# Side-chain requirements of a minibinder against UPF0102 protein CL816_08640

A cysteine on a strand, beside a helix bearing histidines and nonpolar residues, marks the site studied on the Legionellales UPF0102 protein CL816_08640. Every structure and every effect on binding described here was computed, and none was measured.

Target sequence, possibly a single domain: MPSPRQDQGYYVEQQAKRFLKKKGFIYLSQHFQCRFGEIDLIMKDGDTLVFVEVRSRQLSSYSNALESISLNKQRKLIKAIHVYLHSHQLPHLTDCRIDIVGKDGSNKLYWIQNALEVQY

Starting 63-residue minibinder: MEEFKEPIRELKERFRKKGLEIRVFPILEEGDVLLARGIAFDENGNKVKSKLVYIKRPRREER

Co-folded model of the target and the binder:
């Protein structure tokens, strides 16, 4: 019956979507894929497009991932975001943001708004 | 010859009307689209916020 390991990632993604909708975000899309990478969730917070990276790593890995988000991962995400923005008819000035939503080993969701700001 | 100077000037004016100065730092420029980081400062030079901005360059004089 169940898909073993893929169910865990899907659960966290659905929890993240539900959590953000409760915060008033509007759901736009999920699993946007292109040649360069993918975007887990795309939401809207007012007029701001919010690109959400969903993570479901163990607690120790979670701490490491938060403090050392891979440059390669960031580059792929940026390229995927650029493709998304280019393929949609948006105002010539559109505000964007990258958030991280994840789940630690105690099944609690964490939310890091504007994750590029955290690394800066 | 800065191809994004007009939309960047518009962005700066929007922030100036809020009492903020935004500095624009390019991340990825391909085609007529620039993805950039905007950093807003208050009148004392303190950083207030950071954001990503999608910027589309205006059409060159082709008509």
């Amino acid at each position: 019956m169940p898909s073993p390991r893929q169910d865990q990632g899907y659960y966290v993604e659905q929890q993240a979507k539900r959590f953000l909708k409760k915060k008033g975000f509007i759901y736009l899309s999920q699993h946007f894929q292109c040649r360069f990478g993918e975007i887990d969730l795309i939401m809207k917070d007012g007029d701001t497009l919010v690109f959400v990276e969903v993570r479901s790593r163990q607690l120790s890995s979670y701490s490491n991932a938060l403090e050392s988000i891979s440059l390669n991962k960031q580059r792929k995400l940026i390229k995927a975001i650029h493709v998304y923005l280019h393929s949609h008819q948006l105002p010539h000035l559109t505000d964007c943001r990258i958030d991280i939503v994840g789940k630690d080993g105690s099944n609690k969701l964490y939310w890091i708004q504007n994750a590029l700001e955290v690394q800066y | 010859m800065e191809e994004f100077k007009e939309p960047i000037r518009e962005l700066k004016e929007r922030f100036r009307k809020k009492g903020l100065e935004i500095r624009v730092f390019p991340i990825l420029e391909e085609g007529d689209v620039l993805l950039a980081r905007g950093i807003a400062f208050d009148e004392n030079g303190n950083k207030v916020k950071s954001k990503l901005v999608y910027i589309k360059r205006p059409r060159r004089e082709e008509r």

In the starting model, the binder's third strand paired with the target backbone at His92, Thr94 and Cys96. Its first two strands faced the target helix carrying Ile78 and His82, while its own helix lay against target Leu93. In each round, a script made swaps in the running best. All swaps refer to binder residues, and their contact partners belong to the target.

## Round 1

With p.Glu10Met in the helix and p.Leu35Thr and p.Arg37Phe in the second strand, the design was predicted to bind worse. Glu10 had hydrogen-bonded to His92, Leu35 had rested against Ile78, and Arg37 against Tyr120. The variant could not be placed reliably, leaving the cause unresolved, and the starting design was retained.

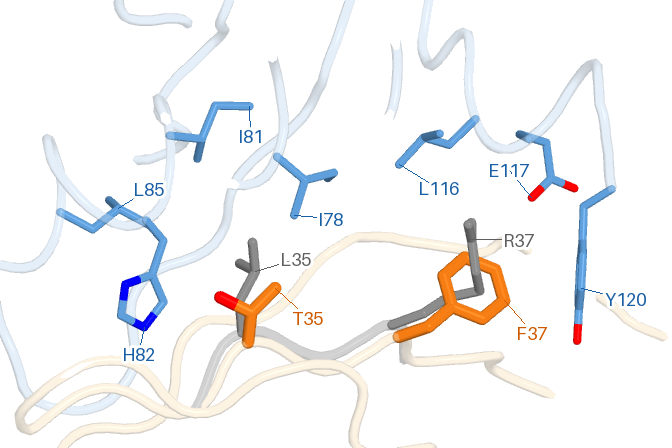
Swaps p.Arg37Phe and p.Leu35Thr overlaid on the earlier pose near Ile78 and Tyr120, with old side chains gray, new ones orange and target residues blue. In every panel, a dashed line is a polar contact in that particular model; a bond that most other predictions lack is treated as absent in the text.

## Round 2

Combining p.Leu28Val in the first strand, p.Val33Ser in the second and p.Arg63Gln at the C-terminus gave a large predicted gain. Leu28 had touched Ile78, Lys79 and His82, whereas the shorter valine touched only His82. Ser33 replaced valine's nonpolar contact with His82 and His86 by hydrogen bonds, and position 63 remained without a steady partner. Binder Leu35 and Tyr54 also gained contact with His82. A small hydroxyl group plausibly suited the histidines, although no swap was tested alone. This became the running best.

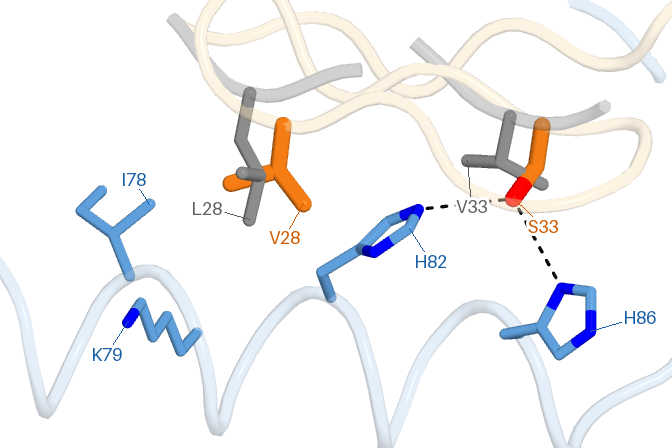
Swaps p.Leu28Val and p.Val33Ser beside Ile78, Lys79, His82 and His86.

## Round 3

The third-strand swaps p.Leu52Phe, p.Val53Glu and p.Lys56Leu were predicted to impair binding severely. Leu52 had lain against Cys96, Ile98 and Val118, Val53 had only grazed the target, and Lys56 had met His92. No dependable complex emerged; altered side chains may have disturbed the strand pairing. The swaps were discarded.

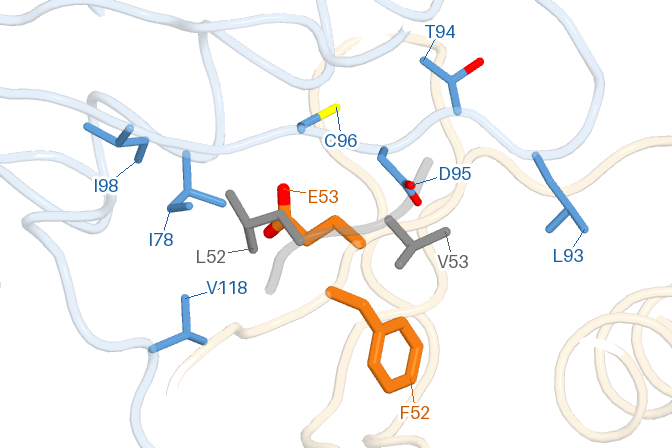
Swaps p.Leu52Phe and p.Val53Glu overlaid on the earlier pose near Asp95, Cys96 and Ile98.

## Round 4

The variant carrying p.Phe15Tyr in the helix, p.Ile27Leu in the first strand and p.Pro58Leu in the tail was expected to be a stronger binder. Leu27 settled against Ile78, which isoleucine had scarcely reached, and Leu58 met His92, where proline had lacked a steady contact. Position 15 stayed off the interface, while binder Leu35 gained contact with Ile81. Fuller nonpolar coverage may explain the shared gain, and all three swaps were carried forward.

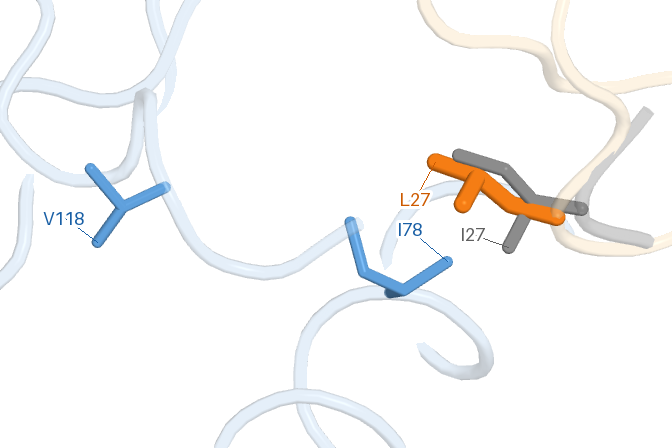
Swap p.Ile27Leu beside Ile78 and Val118.

## Round 5

Alone, p.Leu52Asn in the third strand produced a large predicted loss and was dropped. Leu52 had fitted among Ile78, Cys96 and Ile98 while its backbone bonded to Cys96; with asparagine, the binder's placement became uncertain. Because the two residues are similar in size, the likely cost was putting a polar amide into a nonpolar pocket.

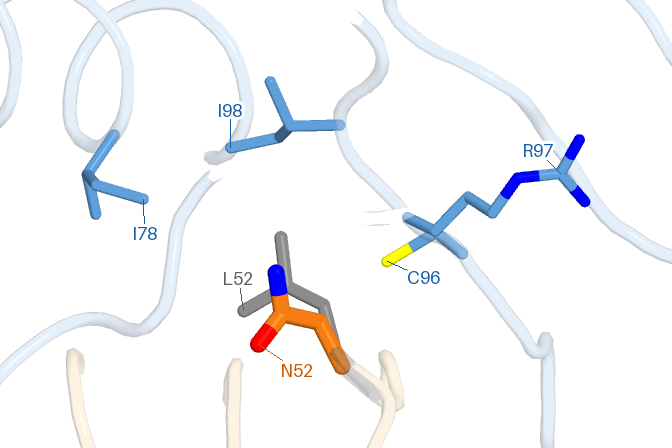
Swap p.Leu52Asn among Ile78, Cys96 and Ile98.

## Round 6

The helix swaps p.Leu11Phe and p.Arg14Glu, with third-strand p.Tyr54Val, were expected to reduce affinity sharply. Leu11 had contacted Leu93, Arg14 had been marginal, and Tyr54 had spanned His82, Leu85, His86, Leu90 and Thr94. Valine probably could not cover that surface, but without a trustworthy model the helix swaps remained suspects too. None was kept.

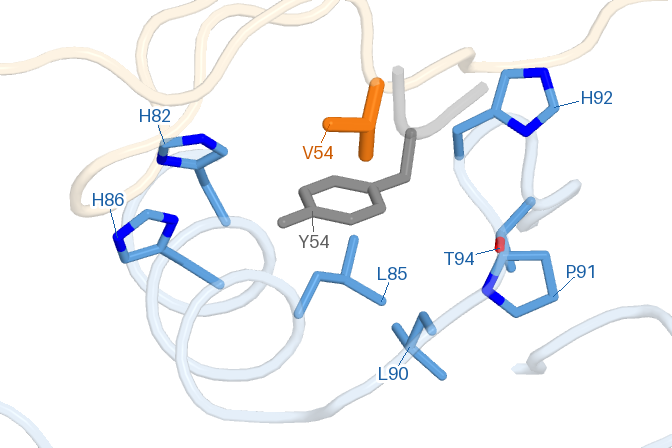
Swap p.Tyr54Val overlaid on the earlier pose near His82, Leu85, Leu90 and Thr94.

## Round 7

Near the N-terminus, p.Glu3Lys was predicted to improve binding. Neither residue made steady contact with the target. Elsewhere, binder Glu30 came against His82 and binder Lys56 formed a hydrogen bond to the Leu90 backbone, but the contacts did not explain how this charge reversal acted. The variant became the running best.

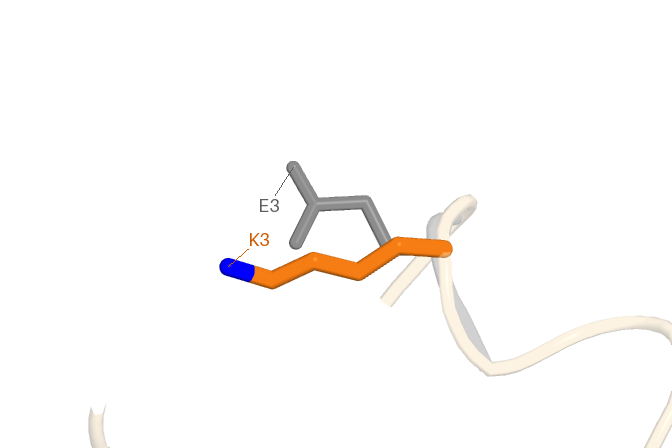
Swap p.Glu3Lys, with no target residue close enough to be drawn.

## Round 8

A large predicted loss followed p.Arg37Lys in the second strand with p.Leu52Phe and p.Ile55Lys in the third. Arg37 had bonded to the Leu116 backbone and lain against Tyr120, Leu52 had filled its pocket, and Ile55 had touched Leu93. Lysine lacks both arginine's flat guanidinium group and isoleucine's nonpolar tip, so any of the swaps might have contributed. The complex was poorly defined, and the running best stood.

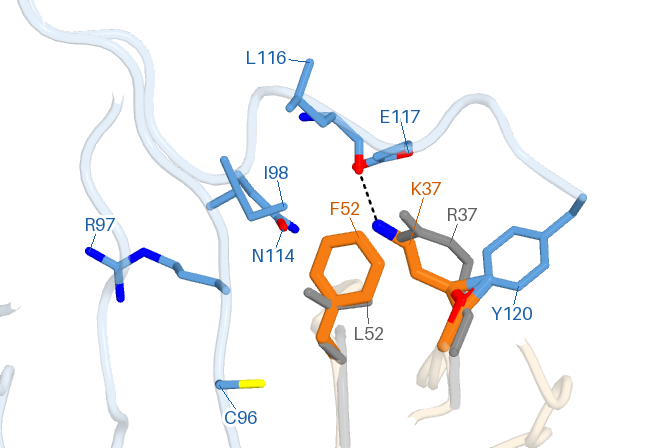
Swaps p.Leu52Phe and p.Arg37Lys near Cys96, Ile98, Leu116 and Tyr120.

## Round 9

Reverting the helix by p.Tyr15Phe, alongside third-strand p.Leu52Phe and p.Tyr54Leu, gave a design predicted to bind far worse. Position 15 again had no steady partner. Phe52 kept its backbone bond to Cys96 but touched Cys96 and Arg97, losing Ile78 and Ile98. Leu54 kept its backbone bond to Thr94 and contact with Leu85, yet lost His82, His86, Leu90 and tyrosine's hydrogen bond to the Leu85 backbone. The binder's Leu35 also lost Ile81, and its Lys56 lost Leu90. Strand pairing apparently could not compensate for poorer side-chain fit, and the variant was set aside.

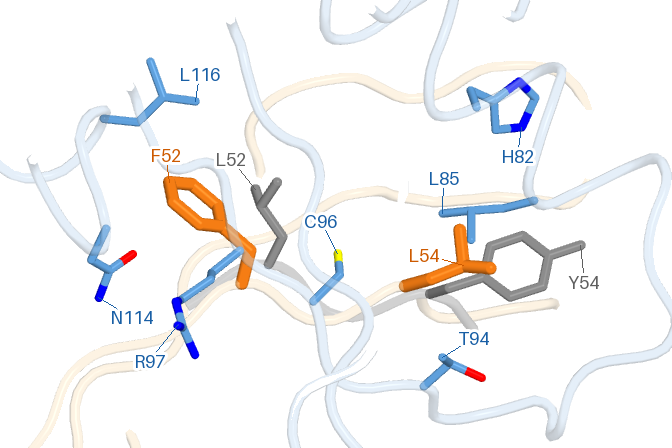
Swaps p.Tyr54Leu and p.Leu52Phe near Leu85, Thr94, Cys96 and Arg97.

## Round 10

Together, p.Pro7Lys in the helix and p.Lys51Glu and p.Tyr54Asp in the third strand were expected to make a much weaker binder. Pro7 had been peripheral, but Lys51 had formed a salt bridge with Asp95, which glutamate would tend to repel. Aspartate also removed the broad ring at position 54. These explanations remained tentative because no reliable arrangement was found, and the swaps were dropped.

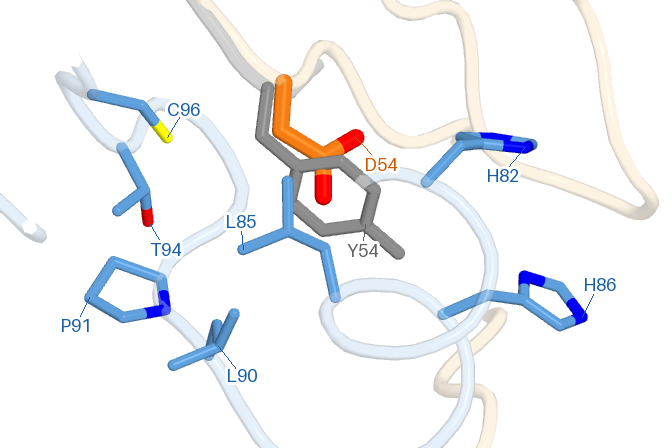
Swap p.Tyr54Asp overlaid on the earlier pose near His82, Leu85 and Leu90.

## Round 11

Within the third strand, p.Lys51Pro, p.Leu52Phe and p.Lys56Ile were predicted to impair binding greatly. The original residues had engaged Asp95, the Cys96 pocket, and Leu90 and His92, respectively. Proline cannot form a salt bridge and tends to distort strands, which may have contributed to the failure to model a convincing complex. The running best was unchanged.

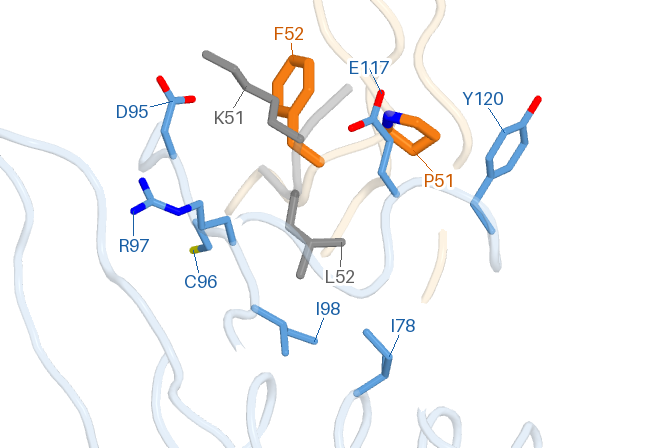
Swaps p.Leu52Phe and p.Lys51Pro overlaid on the earlier pose near Asp95, Cys96 and Ile98.

## Round 12

First-strand p.Glu30Ile with second-strand p.Leu35Pro and p.Arg37Tyr brought a large predicted loss. Glu30 had touched His82, Leu35 had covered Ile78, Ile81 and His82, and Arg37 had engaged Leu116 and Tyr120. Proline may have disrupted both the strand and its nonpolar contacts, although the uncertain model could not apportion blame. Nothing was carried forward.

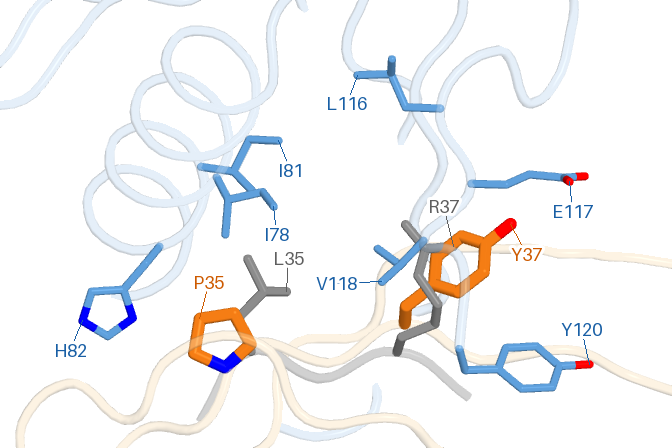
Swaps p.Arg37Tyr and p.Leu35Pro near Ile78, Ile81, Leu116 and Tyr120.

## Round 13

The single second-strand swap p.Leu35Asp was expected to reduce affinity greatly and was not retained. Leucine had lain against Ile78, Ile81 and His82, whereas the aspartate variant had no well-defined position on the target. A carboxylate is costly to bury, suggesting that this face of the target helix required a nonpolar partner.

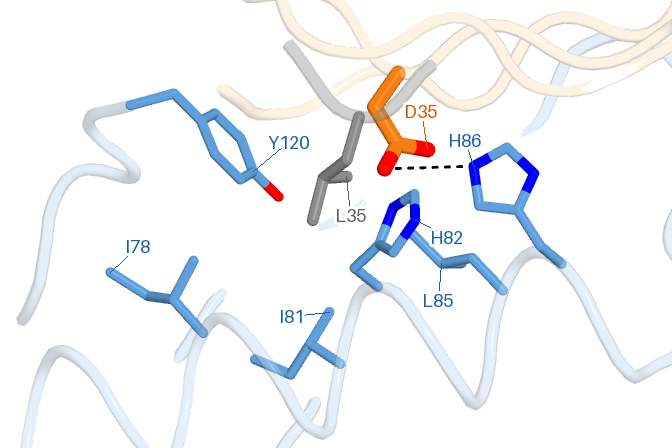
Swap p.Leu35Asp facing Ile78, Ile81 and His82.

## Round 14

With p.Arg14Glu in the helix, p.Val28Arg in the first strand and p.Tyr54Leu in the third, the design was predicted to bind much worse. Arg14 had touched Leu93, and Val28 had touched Lys79 and His82. Arginine near Lys79 risked repulsion, while leucine again replaced the wide-reaching tyrosine. No credible complex was available to separate these possibilities, and the running best remained.

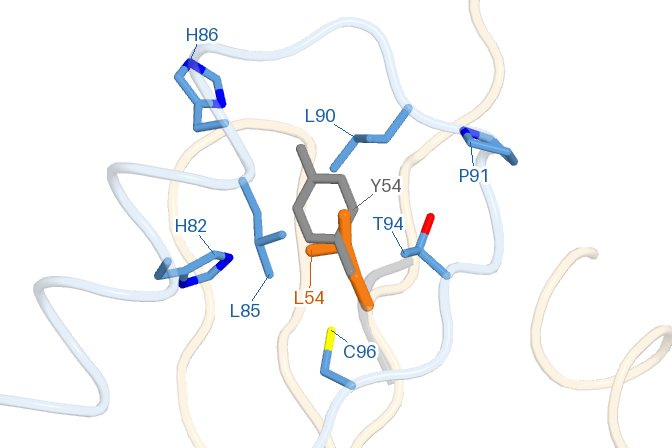
Swap p.Tyr54Leu near His82, Leu85, His86 and Leu90.

## Round 15

The second-strand swaps p.Leu34Val and p.Leu35Tyr, with third-strand p.Val53Tyr, were expected to yield a far weaker binder. Leu34 and Val53 had only brushed the target, whereas Leu35 had sat against its helix. Tyrosine may have been too bulky there, though the binder's placement was too uncertain to confirm this. The variant was discarded.

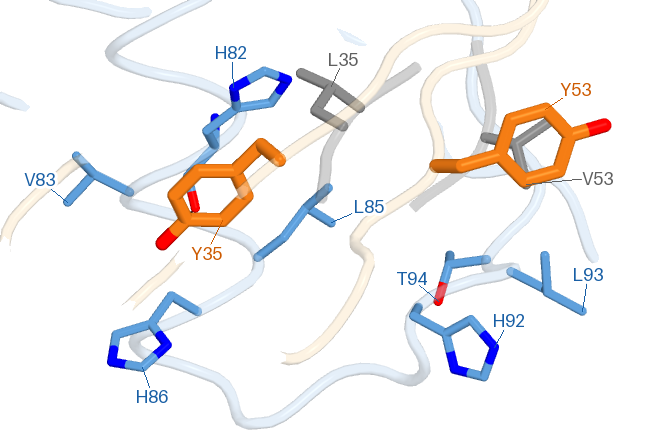
Swaps p.Leu35Tyr and p.Val53Tyr near His82, Leu85 and Thr94.

## Round 16

Introducing p.Leu11Glu in the helix, p.Arg37Ala in the second strand and p.Val53Thr in the third caused a large predicted loss. Leu11 had met Leu93, a poor partner for a charged group, and alanine lacked Arg37's reach toward Leu116 and Tyr120. Val53 had contributed little contact. The complex could not be modelled with confidence, so the cause stayed open and the swaps were dropped.

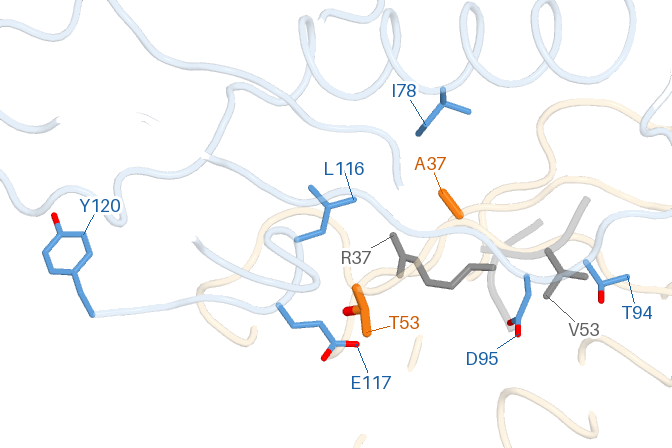
Swaps p.Arg37Ala and p.Val53Thr near Thr94, Leu116 and Tyr120.

## Round 17

Second-strand p.Ser33Asp with third-strand p.Lys51Tyr and p.Val53Ser was predicted to impair binding markedly. Ser33 had hydrogen-bonded to His82 and His86, Lys51 had paired with Asp95, and Val53 had skimmed Thr94 and Asp95. Losing the salt bridge or altering the histidine bonds could have mattered, but no dependable model distinguished them. The running best was retained.

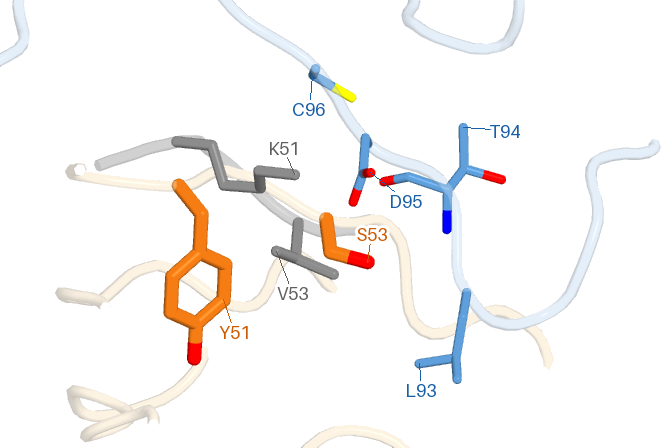
Swaps p.Lys51Tyr and p.Val53Ser overlaid on the earlier pose near Thr94 and Asp95.

## The resulting design and the site's preferences

The best design overall arose in round 7 and combined p.Glu3Lys, p.Phe15Tyr, p.Ile27Leu, p.Leu28Val, p.Val33Ser, p.Pro58Leu and p.Arg63Gln. Its interface was modelled with confidence, and it was predicted to bind far better than the start.

Final sequence: MEKFKEPIRELKERYRKKGLEIRVFPLVEEGDSLLARGIAFDENGNKVKSKLVYIKRLRREEQ

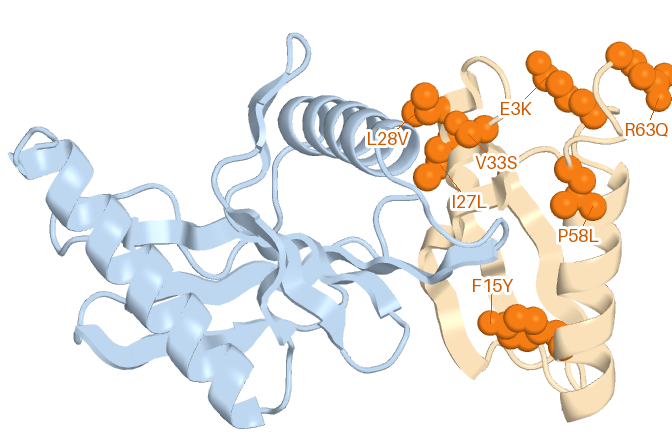
The final complex, with the target pale blue, the binder pale orange and side chains differing from the start shown as orange spheres.

The predictions favored a binder strand paired with target His92, Thr94 and Cys96, supported by well-fitting nonpolar side chains. The clearest preferences were for leucine at binder position 52, against Ile78, Cys96 and Ile98, and at 35, against Ile78, Ile81 and His82. Polar or charged replacements at these positions were each sufficient for a large predicted loss.

Evidence from combined swaps was less direct. It favored binder Tyr54 across Leu85 and Leu90, Lys51 opposite Asp95, Arg37 toward Leu116 and Tyr120, and nonpolar Leu11 and Ile55 at Leu93. Predicted gains accompanied the compact Val28 and hydrogen-bonding Ser33 at the target histidines, and leucines at 27 and 58, while Lys3 helped for reasons unexplained. The predictions argued against aromatic rings at 35 or 52, smaller residues at 54, loss of the positive charge at 51, and proline within the contacting strands.